User: The target is the 2'-5' RNA ligase from Aureimonas.

Target sequence: MPHRSHLPIAVVYSDEAALSALTFERLTEMLRECDRWFENIETFREAIETPAGRTEFNVLTRHDIATATDARSRLRRALDRQQDELRRELRPWGPAEG

Starting binder: MSKREEIEKIAREFAKESGIKNPESYARKVLRFLEFYKKYNISKSFSVNMLYVLFGPDDDDLYEKLVKLFKEL

Folding the sequences together gives this model.
């Protein structure tokens, strides 16, 4: 079955502080929804048979793509922050002090 | 009222009800998308999917109205 694939409002409008409060599982799910949205955009672009049509499609979607790209960056930074916190907790246990 | 004008009005009203800050800009974007599908001879069913992905309102009523108007174009 084809899936509905619009970008959720929660992904588009959450600031980084709100994203940092979410679980790793929730952030991963939201990132997958962003990836699916980008896949659909590329599928639409590929369906356009002329370079002129593809160029106009890019113009029509540029702000949507910029918004989704920014949301993905915020999601990725929130995930990276959780990984950095784990690494920081493990760092004192890494190298042996002589 | 032309079909173009009806689509613009519906999109503008939706944007106002949804709190979108520039309802006229939103409505013009919807109209440019509809003109795009005609200009490049994209199928109506594919254009409905593109509309949903690009403008996917949380309001199914807007989606159904736009699909109905698409079928009349």
């Amino acid at each position: 079955m084809p899936h509905r694939s619009h970008l959720p409002i929660a992904v588009v409008y959450s600031d980084e502080a709100a994203l940092s409060a979410l679980t790793f599982e929730r952030l991963t799910e939201m990132l997958r929804e962003c990836d699916r949205w980008f896949e659909n955009i590329e599928t639409f672009r590929e369906a356009i048979e002329t370079p002129a049509g593809r160029t106009e499609f890019n113009v029509l979607t540029r702000h949507d793509i910029a918004t989704a790209t920014d949301a993905r960056s915020r999601l990725r930074r929130a995930l990276d922050r959780q990984q950095d916190e784990l690494r920081r907790e493990l760092r004192p246990w890494g190298p042996a002090e002589g | 009222m032309s079909k173009r004008e009806e689509i613009e009005k519906i999109a503008r009203e939706f944007a106002k009800e949804s709190g979108i800050k520039n309802p006229e800009s939103y409505a013009r974007k919807v109209l440019r998308f509809l003109e795009f599908y005609k200009k490049y001879n994209i199928s109506k069913s594919f254009s409905v999917n593109m509309l949903y992905v690009l403008f996917g309102p949380d309001d199914d009523d807007l989606y159904e109205k736009l699909v109905k108007l698409f079928k009349e174009l």

Every structure and binding outcome here comes from computation rather than experiment.

Suppose the first step swaps Phe36→Met + Tyr52→Ala into the binder. Would that be an upgrade for binding?

Expert: No, a predicted downgrade from the starting design, which remains the baseline. Phe36, in the binder's second helix, lies against target Ile48, Gly53, Glu56, Phe57 and Leu60, while Tyr52, in the third, meets target Arg4 and His6. With both rings gone, the binder cannot be placed reliably. Either loss could be responsible.

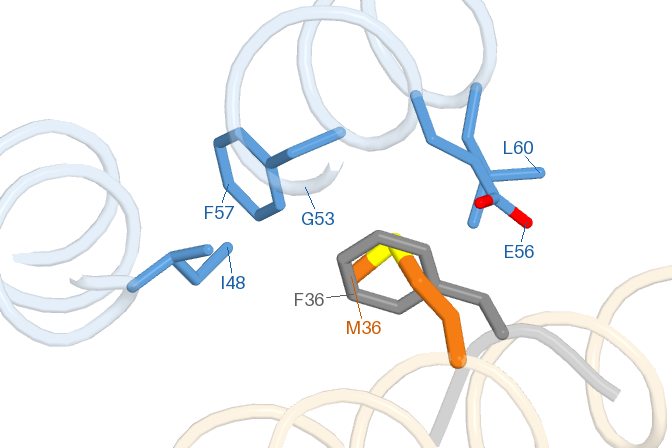
Phe36→Met, with the old side chain gray, the new one orange, and target Ile48, Gly53, Glu56, Phe57 and Leu60 blue. Only one of the repeated predictions is pictured each time, with dashes for its possible hydrogen bonds; some don't hold up in repeat predictions, and the text doesn't count them.

User: Is the Arg32→Tyr + Met50→Thr version a better binder than the baseline?

Expert: No, it is modelled as poorer. Arg32, in the second helix, only grazes target Leu60, but Met50, in the third, nestles against target Phe44 and Phe57. The variant has no dependable pose. Short, polar threonine may serve those rings badly, though the two replacements cannot be separated.

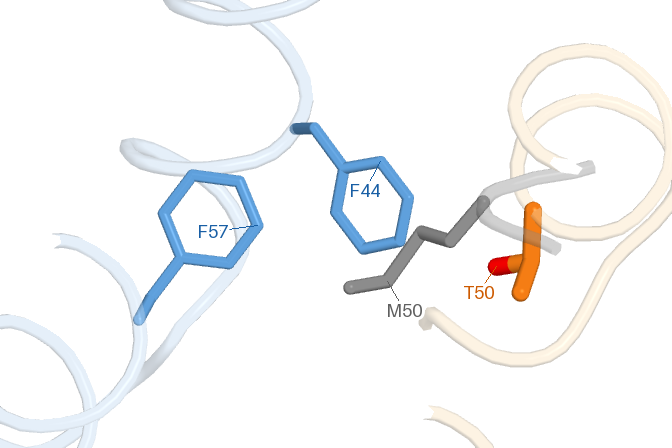
Met50→Thr beside target Phe44 and Phe57.

User: Does Phe36→Asp show enhanced affinity?

Expert: No, predicted affinity is diminished, and the binding position becomes uncertain. This lone replacement suggests that the ring matters: aspartate would bring a negative charge to a largely nonpolar patch, next to the target's likewise negative Glu56.

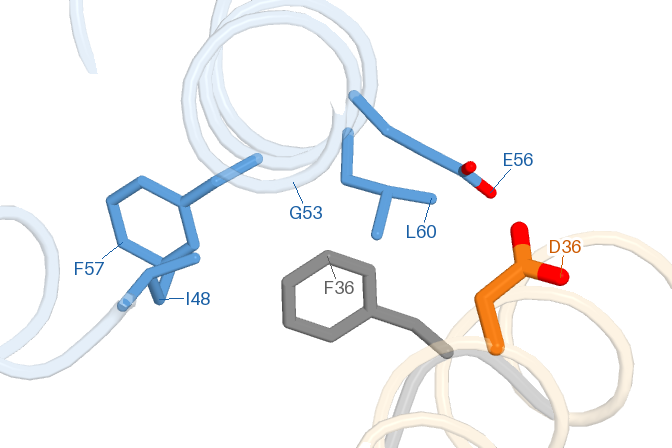
Phe36→Asp, laid onto the earlier pose, with target Ile48, Glu56, Phe57 and Leu60.

User: Would Tyr40→Lys + Asn49→Pro be an upgrade?

Expert: No, a computed downgrade. Binder Tyr40, in the second helix, covers target Ala52 and Gly53 and hydrogen-bonds to Glu56. Asn49, in the third, leans on target Phe44. No convincing complex emerges afterward. Lysine lacks the flat ring and proline tends to disrupt helices, so both are suspects.

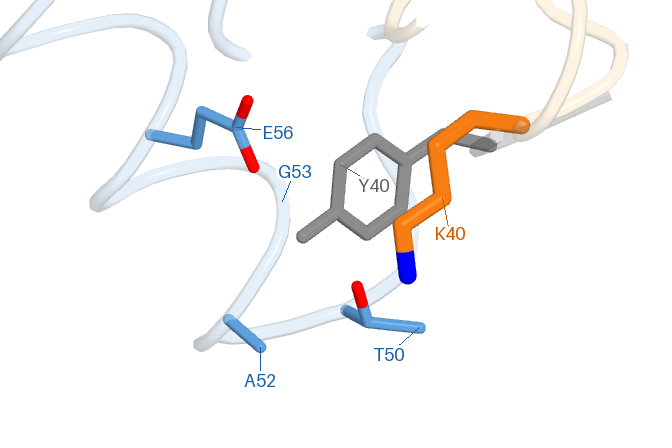
Tyr40→Lys, laid onto the earlier pose, near target Ala52, Gly53 and Glu56.

User: Is the Phe46→Thr version a better binder?

Expert: No, the two are predicted to be on par, so the baseline stays. Phe46, in the third helix, rests on target Phe44 and Ala47, which threonine merely brushes. Meanwhile binder Leu54 picks up target Ile41, perhaps compensating. A ring at 46 appears dispensable.

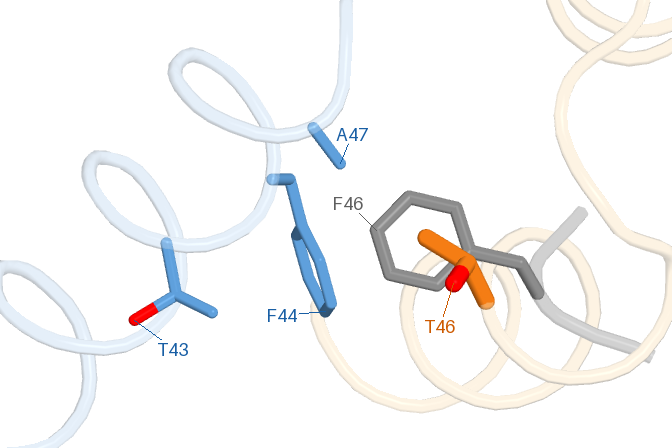
Phe46→Thr near target Thr43, Phe44 and Ala47.

User: Does Phe46→Leu + Asn49→Lys enhance affinity?

Expert: Yes, predicted affinity is enhanced, and this becomes the baseline. Leucine keeps the contact with target Phe44 but not Ala47, while lysine lacks asparagine's steady hold on Phe44. The binder shifts, bringing its Phe33 onto target Thr61 and its Leu54 onto target Ile41. That reseating may explain the gain, but neither replacement can take sole credit.

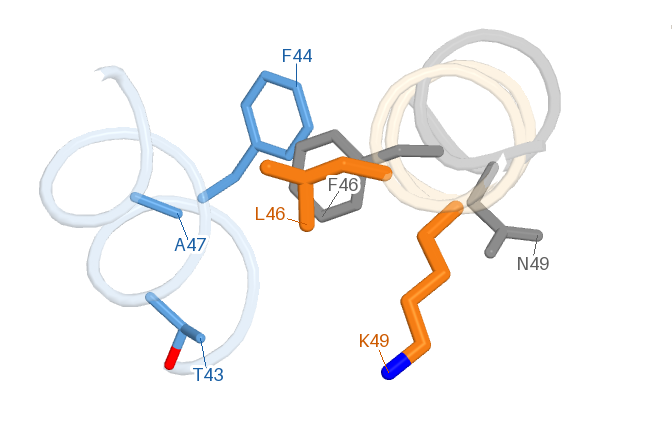
Phe46→Leu + Asn49→Lys near target Thr43, Phe44 and Ala47.

User: Suppose Val53→Tyr goes in next. Is that an upgrade?

Expert: No, a modelled downgrade. Val53, in the third helix, touches target Asn40 and makes a backbone hydrogen bond with target Trp37. Tyrosine retains both, adds hydrogen bonds to target Ser5 and Asn40, and reaches Phe44. However, the binder moves and its Phe33 leaves target Thr61. The bulkier ring seems to buy local contacts at the expense of overall fit.

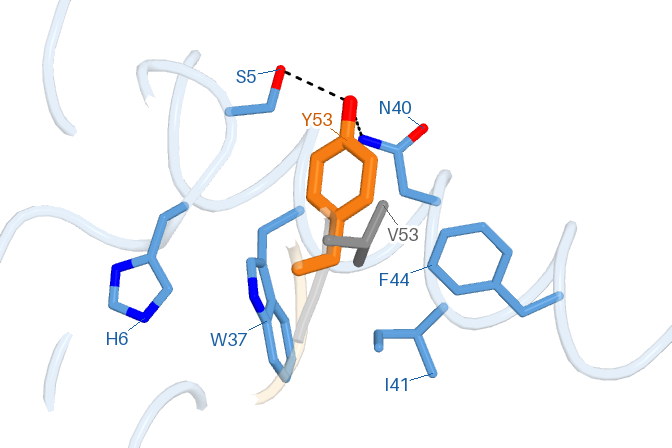
Val53→Tyr among target Ser5, Trp37, Asn40 and Phe44.

User: Does Met50→Phe make a better binder than the baseline?

Expert: No, it is expected to be poorer, and it finds no reliable placement. Methionine can bend to fit against target Phe44 and Phe57. Phenylalanine is also hydrophobic but broad and rigid, so shape probably matters here too.

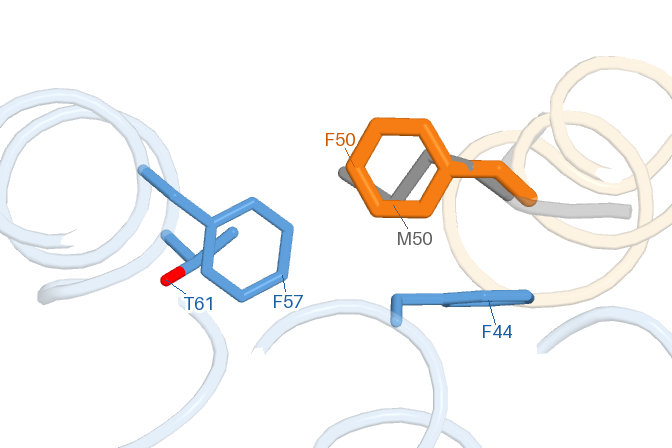
Met50→Phe beside target Phe44, Phe57 and Thr61.

User: Does the Leu54→Val variant have enhanced affinity?

Expert: No, computed affinity is diminished. Leu54, in the third helix, spans target Ile41 and Thr61, and with valine the pose becomes doubtful. Valine is shorter and less comfortable in a helix, so it may fail to fill that space.

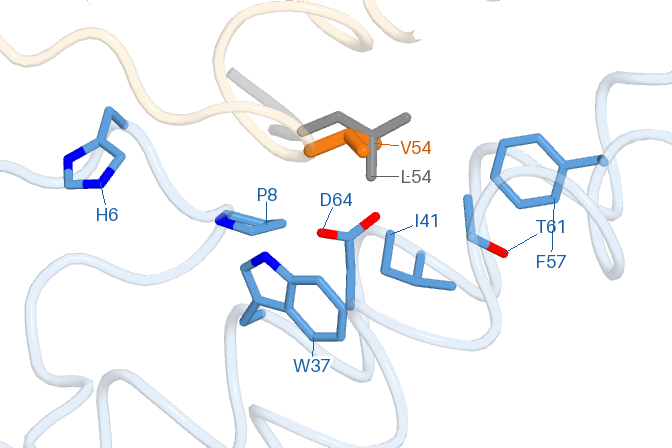
Leu54→Val near target Trp37, Ile41, Phe57 and Thr61.

User: Would swapping in Tyr37→Phe be an upgrade?

Expert: Yes, a predicted upgrade, and it joins the baseline. Binder Tyr37, in the second helix, touches target Phe44, whereas phenylalanine has no lasting target contact. The contacts therefore do not explain the gain. Dropping the hydroxyl might suit nonpolar surroundings, but that is conjecture.

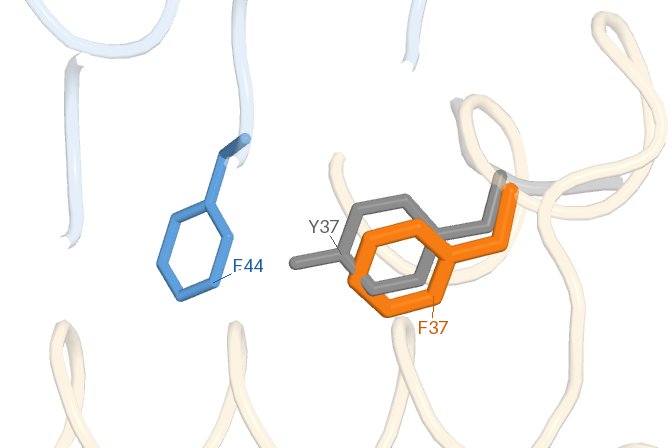
Tyr37→Phe near target Phe44.

User: Is the Met50→Lys version a better binder?

Expert: No, it is predicted to be far poorer, with no trustworthy pose. Lysine is long and flexible like methionine, but burying its charge against target Phe44 and Phe57 would probably be costly.

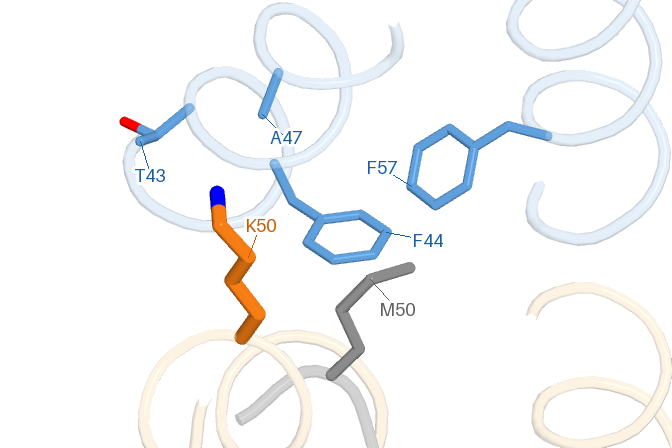
Met50→Lys near target Phe44, Ala47 and Phe57.

User: Does Tyr40→Phe + Met50→Tyr show enhanced affinity?

Expert: No, modelled affinity is greatly diminished, and the binder shifts. Phe40 still covers target Ala52, Gly53 and Glu56 but cannot make the hydrogen bond. Tyr50 touches target Phe44 and hydrogen-bonds to its backbone, yet loses target Phe57. Both may contribute, although the result fits the other setbacks at 50.

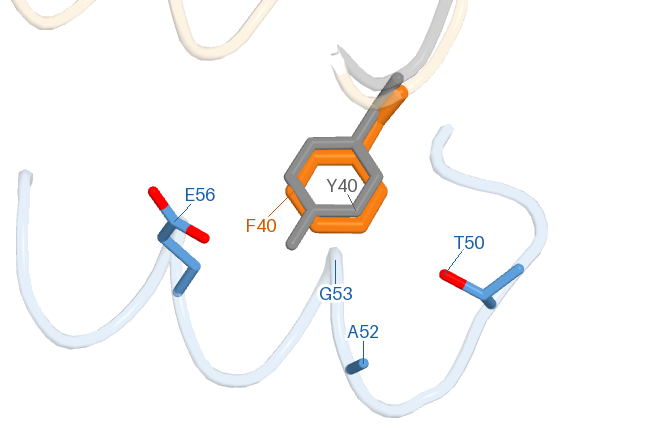
Tyr40→Phe beside target Ala52, Gly53 and Glu56.

User: Suppose the next step is Phe33→Met. An upgrade?

Expert: No, more of a wash in the predictions, so it is not kept. Phe33, in the second helix, contacts target Phe57, Leu60 and Thr61. Methionine holds only Leu60 as the binder repositions. Apparently another nonpolar side chain can suffice here.

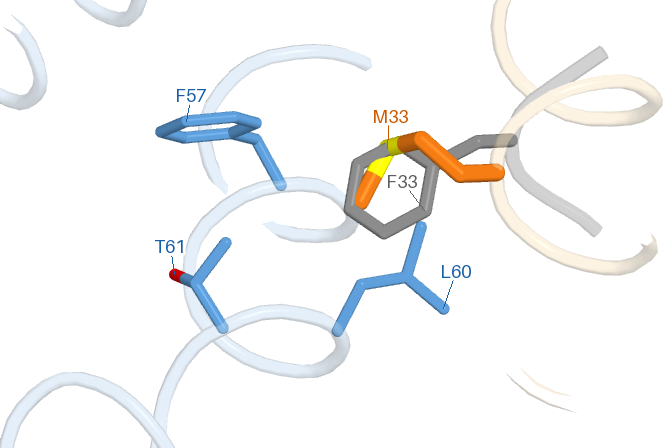
Phe33→Met against target Phe57, Leu60 and Thr61.

User: Is the Gly19→Tyr version a better binder?

Expert: No, they are computed to be on par, leaving the baseline unchanged. Position 19 lies in a binder loop, where neither residue consistently reaches the target, so the ring seems to have nothing to grip.

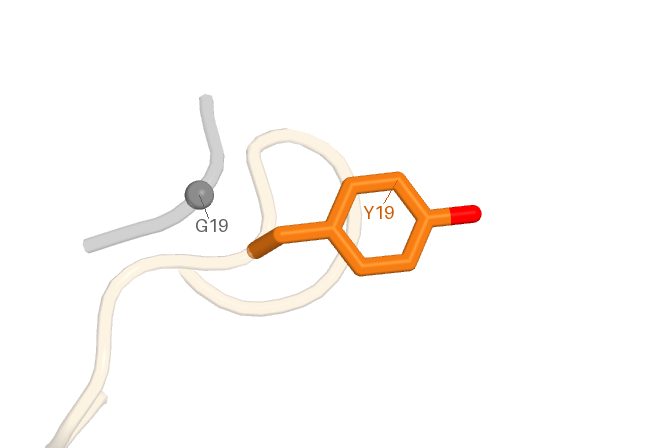
Gly19→Tyr, with no target residue close enough to draw.

User: Does Lys29→Ser enhance affinity?

Expert: No, predicted affinity is comparable, and lysine stays. Lys29, in the second helix, forms a salt bridge with target Asp64, and serine offers no stable contact in its place. The bridge seems to add little, as is common when water competes for charged groups.

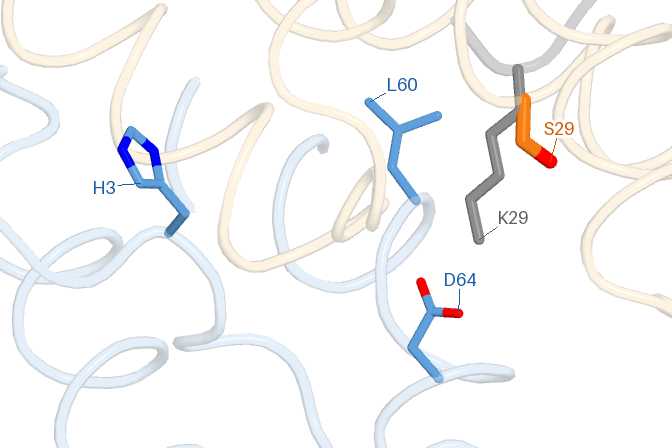
Lys29→Ser near target His3, Leu60 and Asp64.

User: Would Lys49→Leu be an upgrade?

Expert: No, it is modelled as a wash and is not adopted. In the current baseline, Lys49 does lean on target Phe44, and leucine does likewise. Lysine's hydrocarbon stem may already supply what that contact needs.

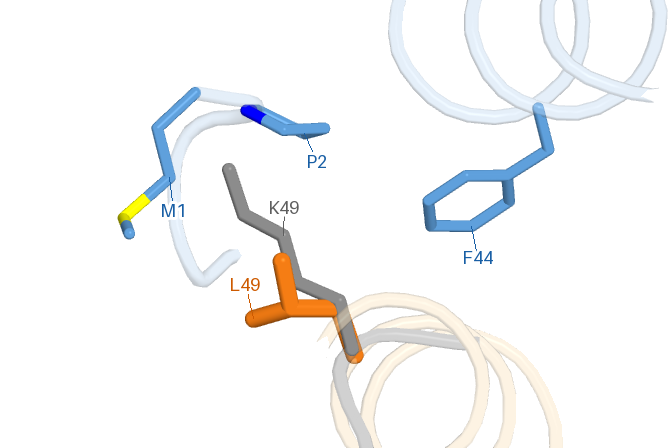
Lys49→Leu near target Met1, Pro2 and Phe44.

User: Does Gly19→Ile + Tyr40→Leu give a better binder?

Expert: No, a far poorer one by prediction. In a shifted pose, Ile19 reaches target Tyr13. Leu40 touches target Ile48 and Gly53 but gives up Ala52 and Glu56, hydrogen bond included. Binder Val53 gains target Ser5, while binder Phe36 and Lys49 lose target Gly53 and Phe44, respectively. Losing Tyr40 is a plausible cause, but isoleucine could also strain the loop.

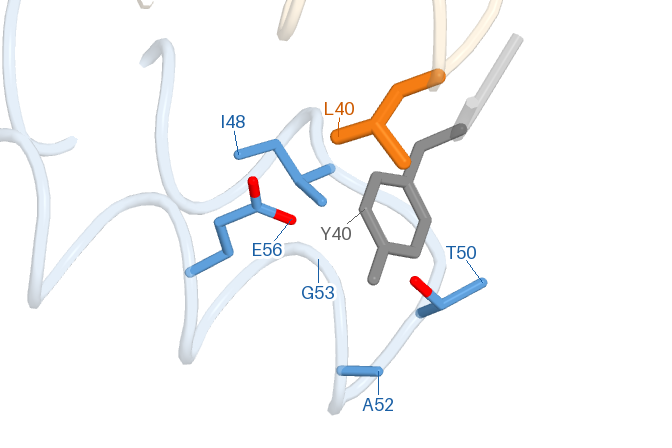
Tyr40→Leu near target Ile48, Ala52, Gly53 and Glu56.

User: Does the Pro57→Leu variant show enhanced affinity?

Expert: Yes, computed affinity is enhanced, making this the baseline. Binder Pro57, in the loop after the third helix, skims target Ser5, and leucine has no persistent target contact. Elsewhere, binder Leu46 gains target Ala47. The benefit looks indirect, perhaps from freeing the backbone of proline's constraint.

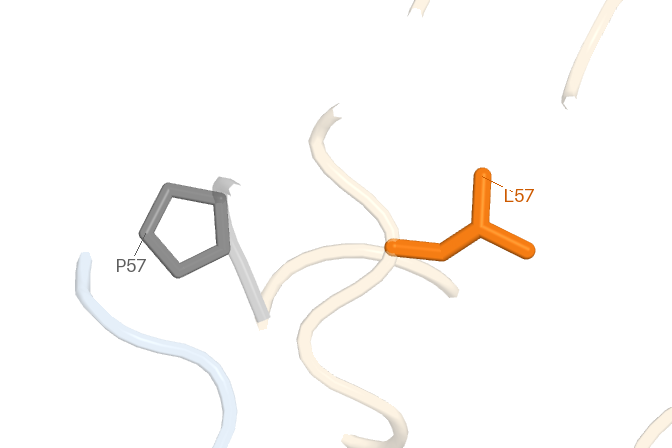
Pro57→Leu, with the old binder laid onto the new pose and no target residue close enough to draw.

User: Suppose Ile42→Phe + Lys49→Met are swapped in. Is that an upgrade?

Expert: No, a predicted downgrade. In the loop between the second and third helices, Phe42 presses on target Ile48, which isoleucine hardly reaches. Met49 keeps lysine's contact with target Phe44. Yet binder Leu46 loses target Ala47, and binder Met50 loses Ile48. The new ring may crowd these neighbors, though its effect is not isolated.

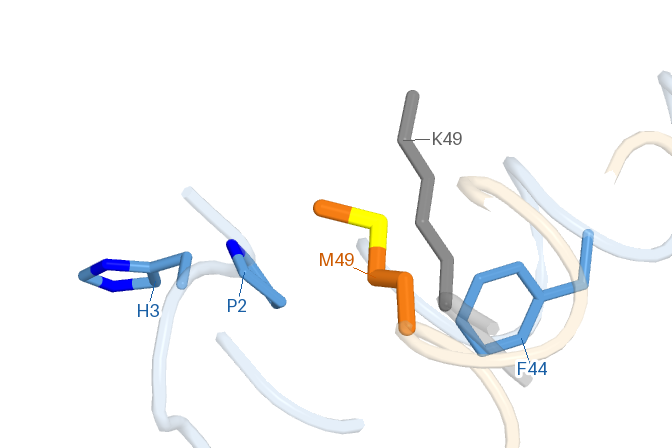
Lys49→Met near target Pro2, His3 and Phe44.

User: Which design comes out best, and what does this target want?

Expert: The best carries Tyr37→Phe + Phe46→Leu + Asn49→Lys + Pro57→Leu. It is predicted to bind far better than the start, with a confidently modelled interface.

Final binder: MSKREEIEKIAREFAKESGIKNPESYARKVLRFLEFFKKYNISKSLSVKMLYVLFGLDDDDLYEKLVKLFKEL

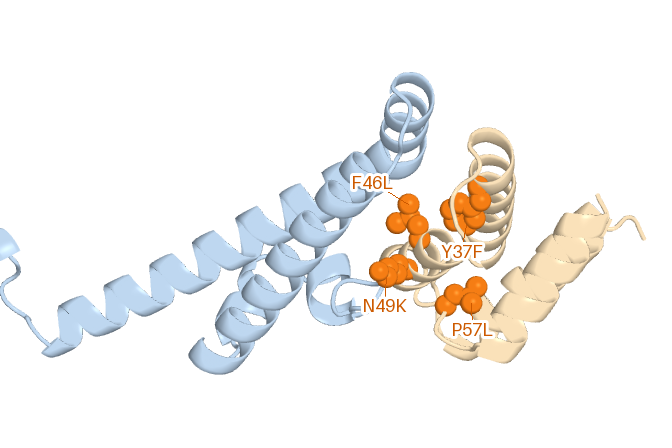
The final complex, with the target pale blue, the binder pale orange, and side chains that differ from the start as orange spheres.

The predictions favor a closely fitted, mostly nonpolar face on the binder's second and third helices. It needs aromatic Phe36 over target Ile48, Gly53, Phe57 and Leu60, and flexible, uncharged Met50 against target Phe44, Ile48 and Phe57. Compact Val53 suits target Trp37 and Asn40, while Leu54 has the reach for target Ile41 and Thr61.

Binder Tyr40, hydrogen-bonded to target Glu56, and Tyr52, on the target's N-terminal loop, look worth keeping, although they are only ever replaced alongside other residues. Binder positions 29, 33, 46 and 49 are more forgiving. The favored set includes Leu46 with Lys49, as well as Phe37 and Leu57, which seem to help without steady target contacts.

The predictions argue against charge at binder positions 36 and 50, rings at 50 and 53, and a shorter side chain at 54. They also discourage adding local contacts that pull the rest of the binder out of place.